The target is a DUF7673 domain-containing protein from Pseudomonadota.

Target sequence: MATRAREREQRLQRLPEIRLEGEAALRRLLPIAQRDTGQSGVIARFLLNMYNGDRFPFDLTDLRRLDYDVFDDCMAVLKMDFQPEKEVHRYFQNGGAIWEQLAQDWNFKDFGNQGWR

Starting nanobody, numbered sequentially along the chain: QVQLQESGGGLVQAGGSLRLSCAGSGRTFSVFQTAWFRQAPGKEREFVSSIYSNDGYTVYRDSVKGRFTIARDNAANAVYLQMNSLKPEDTAVYYCAARDSYTNKPYWGQGTQVTVSS

Here is the predicted structure of the unmutated complex.
């Protein structure tokens, strides 16, 4: 068995590739989320959850509705965001406006500000 | 360990303005959301406004909409509450609170007194 230290080193060595693949996946997913296809709503909710999970919850079982290549792209984004350099919307010029427009277009319920006690 | 420090409270006449500041200190603190609460004597603590660090989304209590503005300065690691058109009913101790990205555990400042006289 590899030690925990060796496993951690191997993950760090692959991190640049993980980030490159994750960004590419993110750039493939966003245009699909902006259309009105059978998968677009699931992808939009996924991307909005990655943006702000408080405001936009996501049901993980909705991933079952995706084609294989789209599912693999979602996994690549999650793998990149496990050790993030920046928020998902910051990979795009005007990304904040793009994601807020996505939220408006899909009209998902916004659950913001419900975590205080 | 994270510590929050409020400043900018004081005494002001009705119709006046104050700007509260909340600054964070300590080791790597990944703030997810910062909020202002207030508590008047004999009243329960109530939500005033909040801002998310990631997307800048803001929420306001209805009674302060249009009069108060929350903003975050990421470079200064600080959040501000600009309070305009102040009313005697805004008199309270104002608390800064933050939620940590890792634990989602709220942290609270010590509070700053705001007194609005008629």
């Amino acid at each position: 068995m590899a030690t925990r230290a060796r496993e951690r080193e191997q993950r760090l060595q692959r991190l640049p590739e993980i980030r490159l693949e994750g960004e590419a996946a993110l750039r493939r997913l966003l245009p699909i989320a902006q259309r009105d296809t059978g998968q677009s709503g699931v992808i939009a909710r996924f991307l909005l959850n990655m943006y702000n999970g408080d405001r936009f919850p996501f049901d993980l079982t909705d991933l079952r509705r995706l084609d294989y290549d789209v599912f693999d792209d979602c996994m690549a984004v999650l793998k990149m965001d496990f050790q993030p350099e920046k928020e998902v919307h910051r990979y795009f010029q005007n990304g904040g406006a793009i994601w807020e427009q996505l939220a408006q277009d899909w009209n998902f319920k916004d659950f913001g500000n419900q975590g205080w006690r | 360990q994270v510590q929050l420090q409020e400043s900018g409270g004081g005494l002001v006449q009705a119709g006046g303005s104050l700007r509260l500041s909340c600054a964070g200190s300590g080791r790597t603190f990944s703030v997810f959301q910062t909020a202002w609460f207030r508590q008047a004597p004999g009243k329960e603590r109530e939500f005033v406004s909040s801002i998310y660090s990631n997307d800048g989304y803001t929420v306001y209590r209805d009674s302060v909409k249009g009069r108060f503005t929350i903003a975050r300065d990421n470079a200064a690691n600080a959040v501000y509450l600009q309070m305009n058109s102040l009313k005697p009913e805004d008199t309270a101790v104002y608390y800064c609170a933050a939620r940590d990205s890792y634990t989602n555990k709220p942290y609270w400042g010590q509070g700053t007194q705001v007194t609005v006289s008629s």

All structures and effects on binding described here are computer predictions, not measurements.

The first mutant combines Y52I and N54S in CDR2. The binder's Y52 lies against target residues N52, D54, R55 and G112, and hydrogen-bonds to D54 and the backbone of N113. The binder's N54 rests on target E87 and hydrogen-bonds to H89 and the Y51 backbone. Upon these substitutions, the complex is predicted to form far less readily, and the starting design remains the current lead. No reliable binding geometry emerges. Isoleucine has neither the ring nor the hydroxyl of tyrosine, and serine has less reach than asparagine, so either could be responsible.

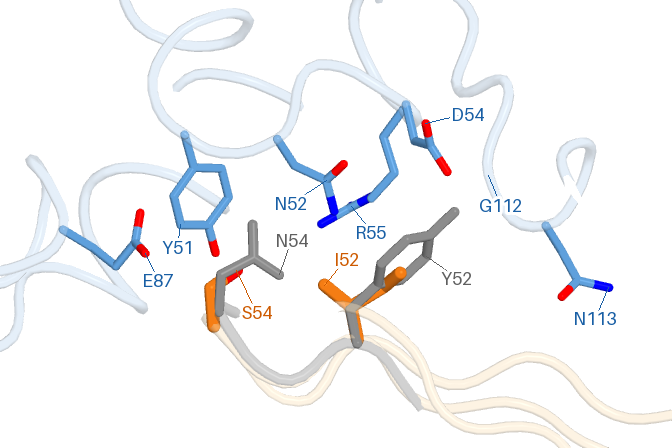
Y52I and N54S overlaid on the earlier pose near target N52, D54, R55 and E87, with old side chains gray, new ones orange and target residues blue. In every panel, a dashed line is a polar contact in that particular model; a bond that most other predictions lack is treated as absent in the text.

The next mutant carries T34F in CDR1, where threonine only grazes target W116, and V59T in CDR2, where valine rests against target N113. Against the target, this form is predicted to perform better than the current lead, and both substitutions are carried forward. F34 remains marginal to W116, but T59 hydrogen-bonds to N113. Threonine keeps the branched shape of valine while offering a hydroxyl to the asparagine, a plausible source of the gain, although F34 may contribute. Elsewhere, the binder's Y57 exchanges its hydrogen bond to target D110 for contact with E100, and the binder's Q33 loses its hydrogen bond to W116.

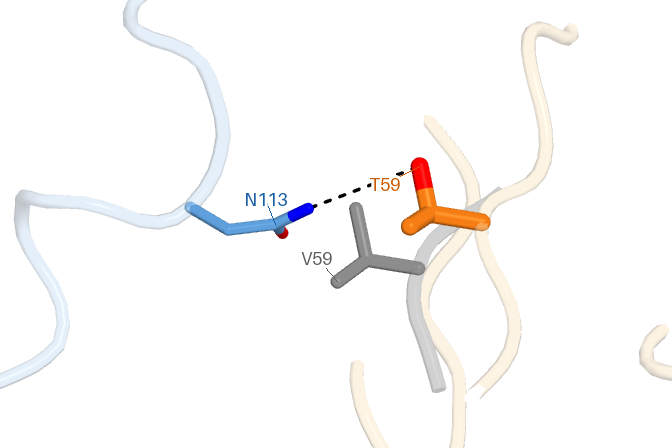
V59T beside target N113.

A97G and P106F change CDR3 residues that both lie against target W116. Compared with the current lead, predicted binding is far weaker, and the pair is dropped. The mutant cannot be placed on the target with confidence. Glycine removes a methyl group from beside the tryptophan, while phenylalanine replaces a compact, rigid residue with a bulky one, so the fit around the indole ring probably suffers.

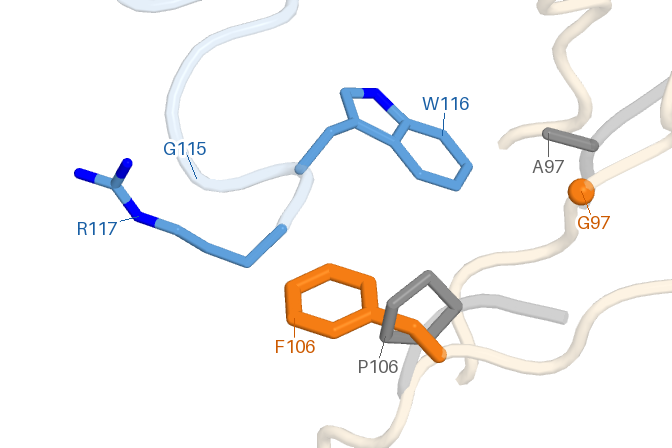
P106F and A97G near target G115, W116 and R117.

N54M and Y57H return to CDR2, where the binder's N54 hydrogen-bonds to the backbone of target Y51 and its Y57 touches target R55 and E100. The thing to know about this pair is that it is predicted to strengthen the interaction, making the mutant the current lead. M54 gives up the hydrogen bond and settles against target N52, while H57 keeps the contact with R55 but not E100. Flexible methionine may fit this surface well enough to outweigh the lost bond, and histidine still offers the arginine a flat ring. Their separate contributions are unknown.

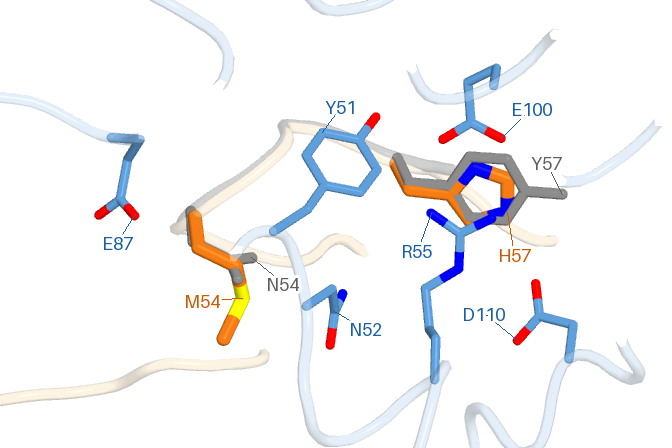
N54M and Y57H near target Y51, N52, R55 and E100.

Q33F is paired with M54N. In CDR1, Q33 hydrogen-bonds to target N113 and leans on W116, while M54 contacts target N52. Relative to the current lead, these substitutions make the modelled interaction far weaker, and neither is kept. No dependable pose is found. Since earlier designs accommodate asparagine at position 54, suspicion falls on phenylalanine, which is bulkier than glutamine and has no side-chain group to hydrogen-bond with N113.

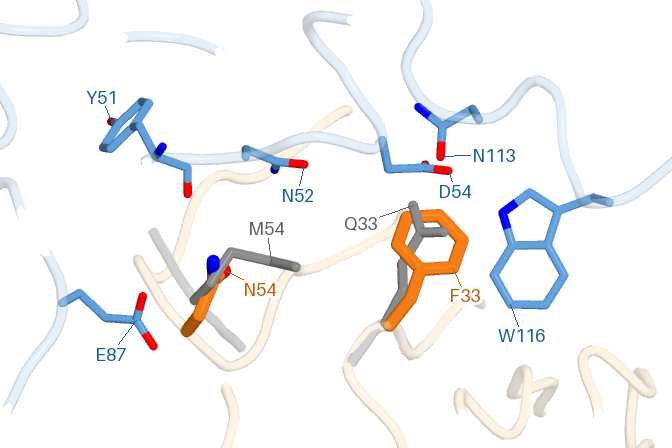
Q33F and M54N overlaid on the earlier pose near target N52, N113 and W116.

F32Y and R99Y both alter neighbors of target D54. The binder's F32 lies against it, and R99 forms a salt bridge with it while also contacting target G115 and W116. With these substitutions, the complex is expected to form far less readily, so the lead stands. The binding geometry becomes uncertain. Loss of the positive charge facing D54 is a likely cause, although the added hydroxyl at position 32 could also interfere.

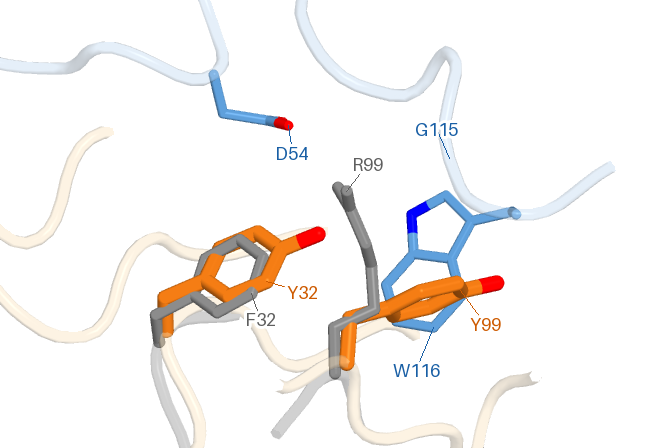
R99Y and F32Y overlaid on the earlier pose near target D54, G115 and W116.

Another mutant joins F32E, at the ring touching target D54, with A97L, at the methyl group touching target W116. This form is predicted to perform far worse than the current lead and is discarded. It has no convincing placement on the target. Glutamate would bring a negative charge up to an aspartate, and leucine may crowd the tryptophan.

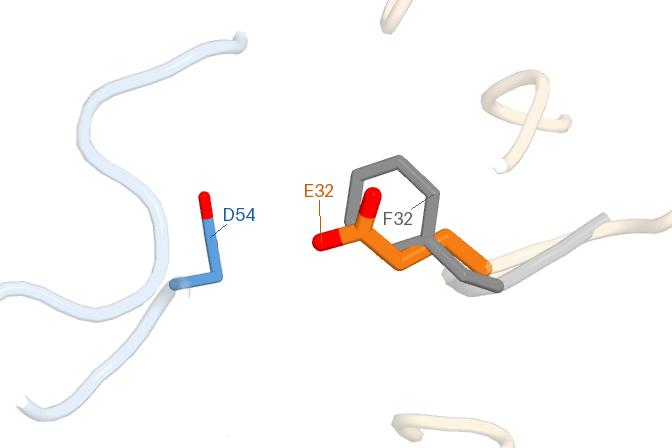
F32E overlaid on the earlier pose beside target D54.

Y52D and D55T fall in CDR2. The binder's Y52 spans target N52, D54 and R55, with hydrogen bonds to D54 and the N113 backbone. The binder's D55 touches target Y51, hydrogen-bonds to N52 and forms a salt bridge with R55, though it also sits near the like-charged E100. Set against the current lead, predicted binding is far weaker, and the mutant is rejected. Its pose is unresolved. Aspartate at 52 sacrifices the aromatic surface and may repel target D54, while threonine at 55 cannot maintain the salt bridge.

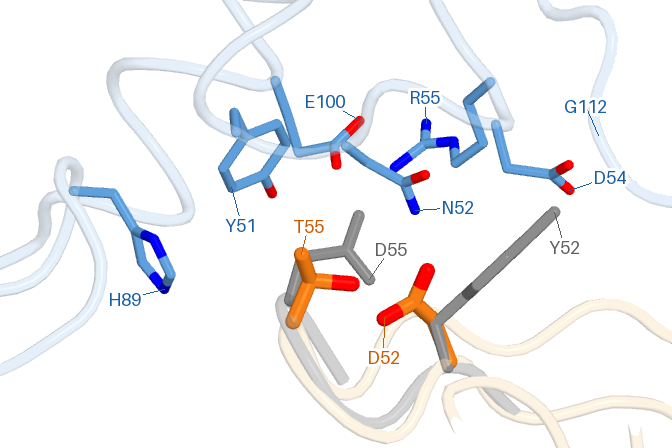
D55T and Y52D overlaid on the earlier pose near target N52, D54, R55 and E100.

S50G and Y52R replace the CDR2 serine that hydrogen-bonds to target N113 and the tyrosine that bonds to that residue's backbone and to target D54. The pair is predicted to weaken the interaction greatly, leaving the lead unchanged. No trustworthy complex is obtained. Arginine could in principle pair with D54, but it would also approach target R55 and differs from tyrosine in shape. Glycine, meanwhile, removes the serine's hydroxyl.

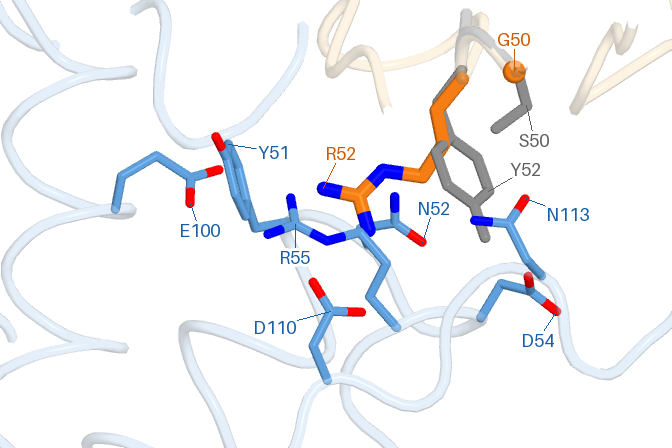
Y52R and S50G overlaid on the earlier pose near target D54, R55 and N113.

F34I changes a residue that only brushes target W116, and the accompanying Y52T changes the ring lying across target N52, D54 and R55. Relative to the current lead, they make the computed interaction far weaker and are not retained. The mutant finds no well-defined position. Threonine has a hydroxyl but is probably too short to bridge target D54 and N113 as tyrosine does. An effect of I34 on the nanobody's own structure cannot be excluded.

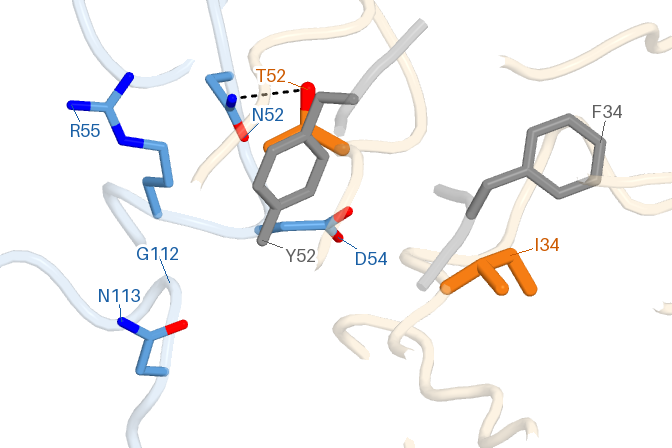
Y52T and F34I, with target N52, D54, R55 and N113.

S50Y and Y52A move the tyrosine along CDR2, replacing the residues that hydrogen-bond to target N113 and its backbone. Upon this change, the complex is predicted to form far less readily, and the lead is kept. Again the pose is unreliable. Alanine likely leaves a gap at position 52, and a ring at position 50 may crowd N113. Every replacement of Y52 has fared badly, which suggests a need for tyrosine there, although each came with a second substitution.

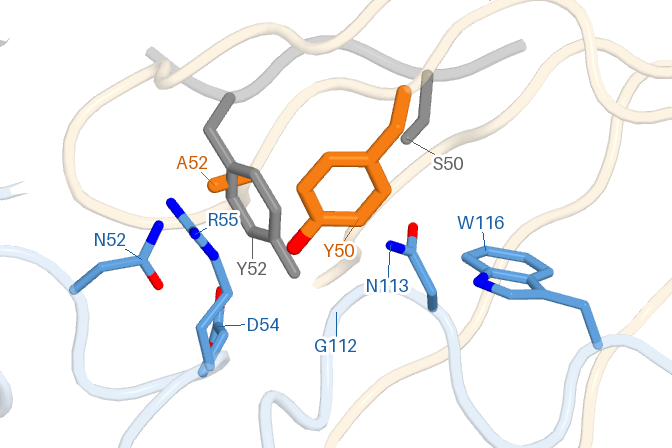
Y52A and S50Y near target D54, R55, N113 and W116.

A35W and H57Y enlarge a CDR1 alanine touching target W116 and the histidine touching target R55. Against the target, this form is expected to perform far worse than the current lead, and it is set aside. No credible arrangement of the complex appears. Earlier designs accommodate Y57, so the likelier problem is a tryptophan forced into the space beside W116.

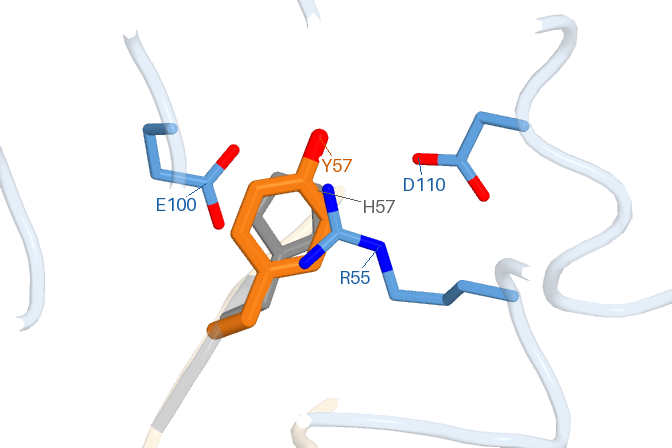
H57Y overlaid on the earlier pose near target R55, E100 and D110.

H57Y, at the contact with target R55, is next combined with R99K, at the arginine that pairs with target D54 and lies along G115 and W116. Versus the current lead, predicted binding is far weaker, so neither is adopted. The binder's placement is in doubt. Lysine preserves the charge but lacks the flat guanidinium group, suggesting that shape and hydrogen-bonding geometry also matter at position 99. Y57 may share the cost.

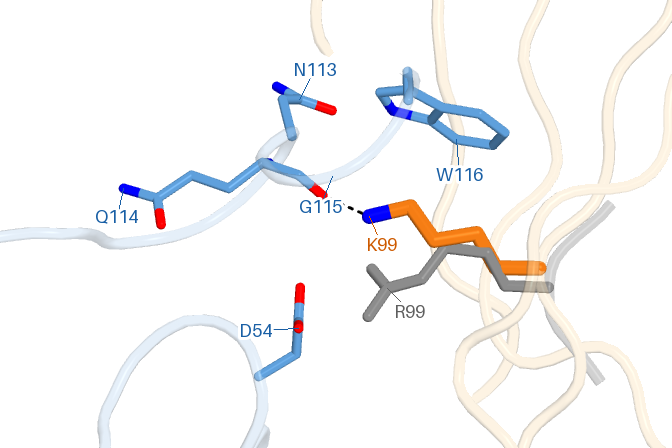
R99K near target D54, G115 and W116.

R99H and P106M replace CDR3 residues flanking target W116, the arginine also supplying the salt bridge to target D54. Together they are predicted to weaken the interaction severely, and the lead stays. No pose can be assigned with assurance. Histidine is shorter than arginine and mostly uncharged, so it probably cannot sustain the bridge, and methionine lacks the rigidity of proline.

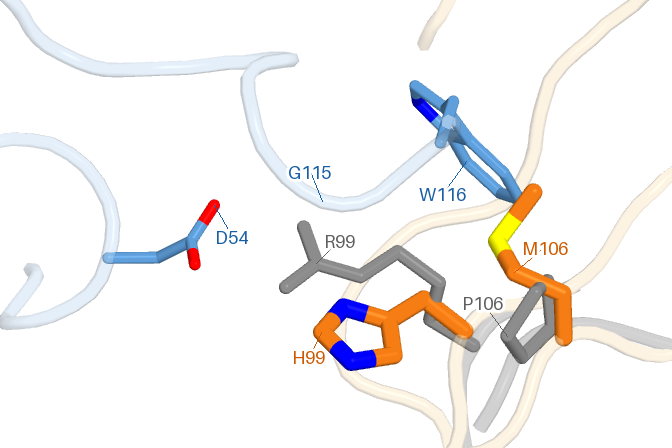
R99H and P106M overlaid on the earlier pose near target D54, G115 and W116.

S30D in CDR1 and N104K in CDR3 alter residues that have no persistent contact with the target. Relative to the current lead, they make the predicted interaction stronger, and both are carried forward. D30 still makes no lasting contact, and K104 only skims target G115. The contacts do not explain this gain, though an effect on loop conformation or longer-range electrostatics is possible.

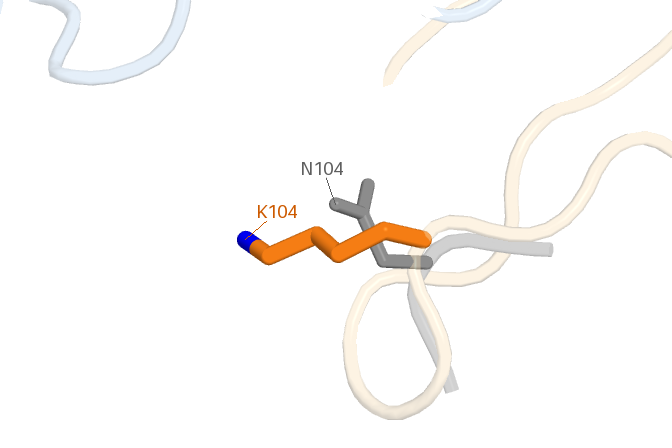
N104K, with no target residue close enough to be drawn.

D55Y replaces the binder aspartate that engages target Y51, N52 and R55 near E100, and A97G removes a methyl group touching target W116. With this pair, the complex is predicted to form far less readily, and the lead is retained. Y55 still touches Y51 and hydrogen-bonds to N52, but the salt bridge is gone, and G97 scarcely reaches W116. The binder's Y52 loses its bond to the N113 backbone, and M54 leaves target N52. New contacts with W116, from the binder's Q33 and W108, apparently do not compensate, nor does removing the like charge near E100.

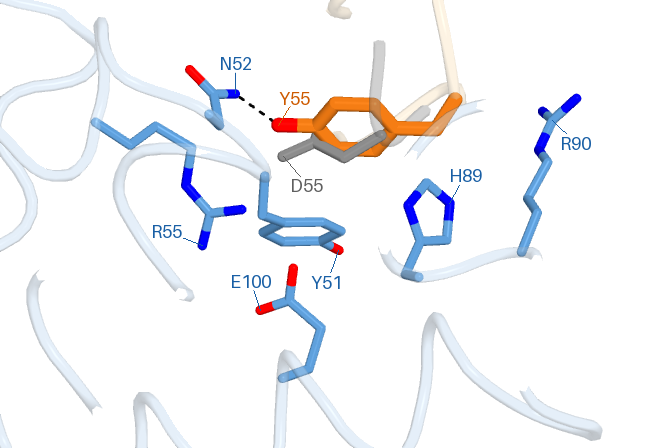
D55Y near target Y51, N52, R55 and E100.

M54N and H57Y restore the starting residues at the positions now touching target N52 and R55, respectively. This form is predicted to perform worse than the current lead and is not kept. N54 bonds again to the backbone of target Y51 and touches E87, while Y57 contacts target R55 and E100. The reversal supports the advantage of M54 and H57 as a pair, and shows that additional contacts need not improve predicted binding.

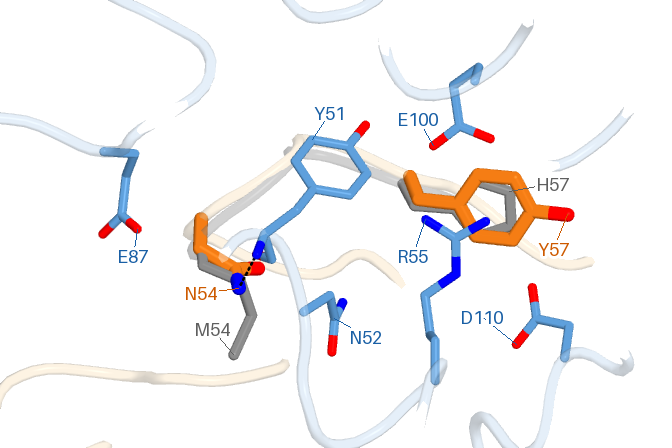
M54N and H57Y near target Y51, N52, R55, E87 and E100.

The best design overall carries S30D, T34F, N54M, Y57H, V59T and N104K. It is predicted to bind far better than the starting nanobody, with a confidently modelled interface.

Final sequence: QVQLQESGGGLVQAGGSLRLSCAGSGRTFDVFQFAWFRQAPGKEREFVSSIYSMDGHTTYRDSVKGRFTIARDNAANAVYLQMNSLKPEDTAVYYCAARDSYTKKPYWGQGTQVTVSS

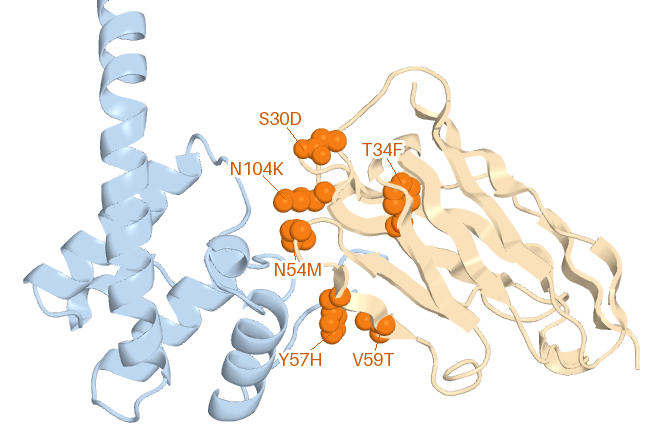
The final complex, with the target pale blue, the binder pale orange and side chains that differ from the start shown as orange spheres.

The predictions favor a binder that grips two largely loop-borne patches of this target, with the caution that every substitution was tested in a pair. At the first patch, target W116 is enclosed by the binder's Q33, A35, F37, A97, R99 and P106, with alanine favored at 35 and 97 and proline at 106. Nearby, target N113 takes hydrogen bonds from Q33, S50 and T59 and rests against framework F47.

At the second patch, the predictions favor complementary charges: the binder's R99 opposite target D54, with F32 alongside, and the binder's D55 opposite target R55. Tyrosine at binder position 52 links the two patches through its ring and hydroxyl. M54 with H57 is preferred along target N52 and R55, as is the peripheral pair D30 and K104. The changes to avoid are added bulk or lost packing around W116, removal of hydrogen-bonding groups facing N113, negative charge beside target D54, loss of the salt bridge to R55, and replacement of Y52 or R99, even by lysine in the latter case.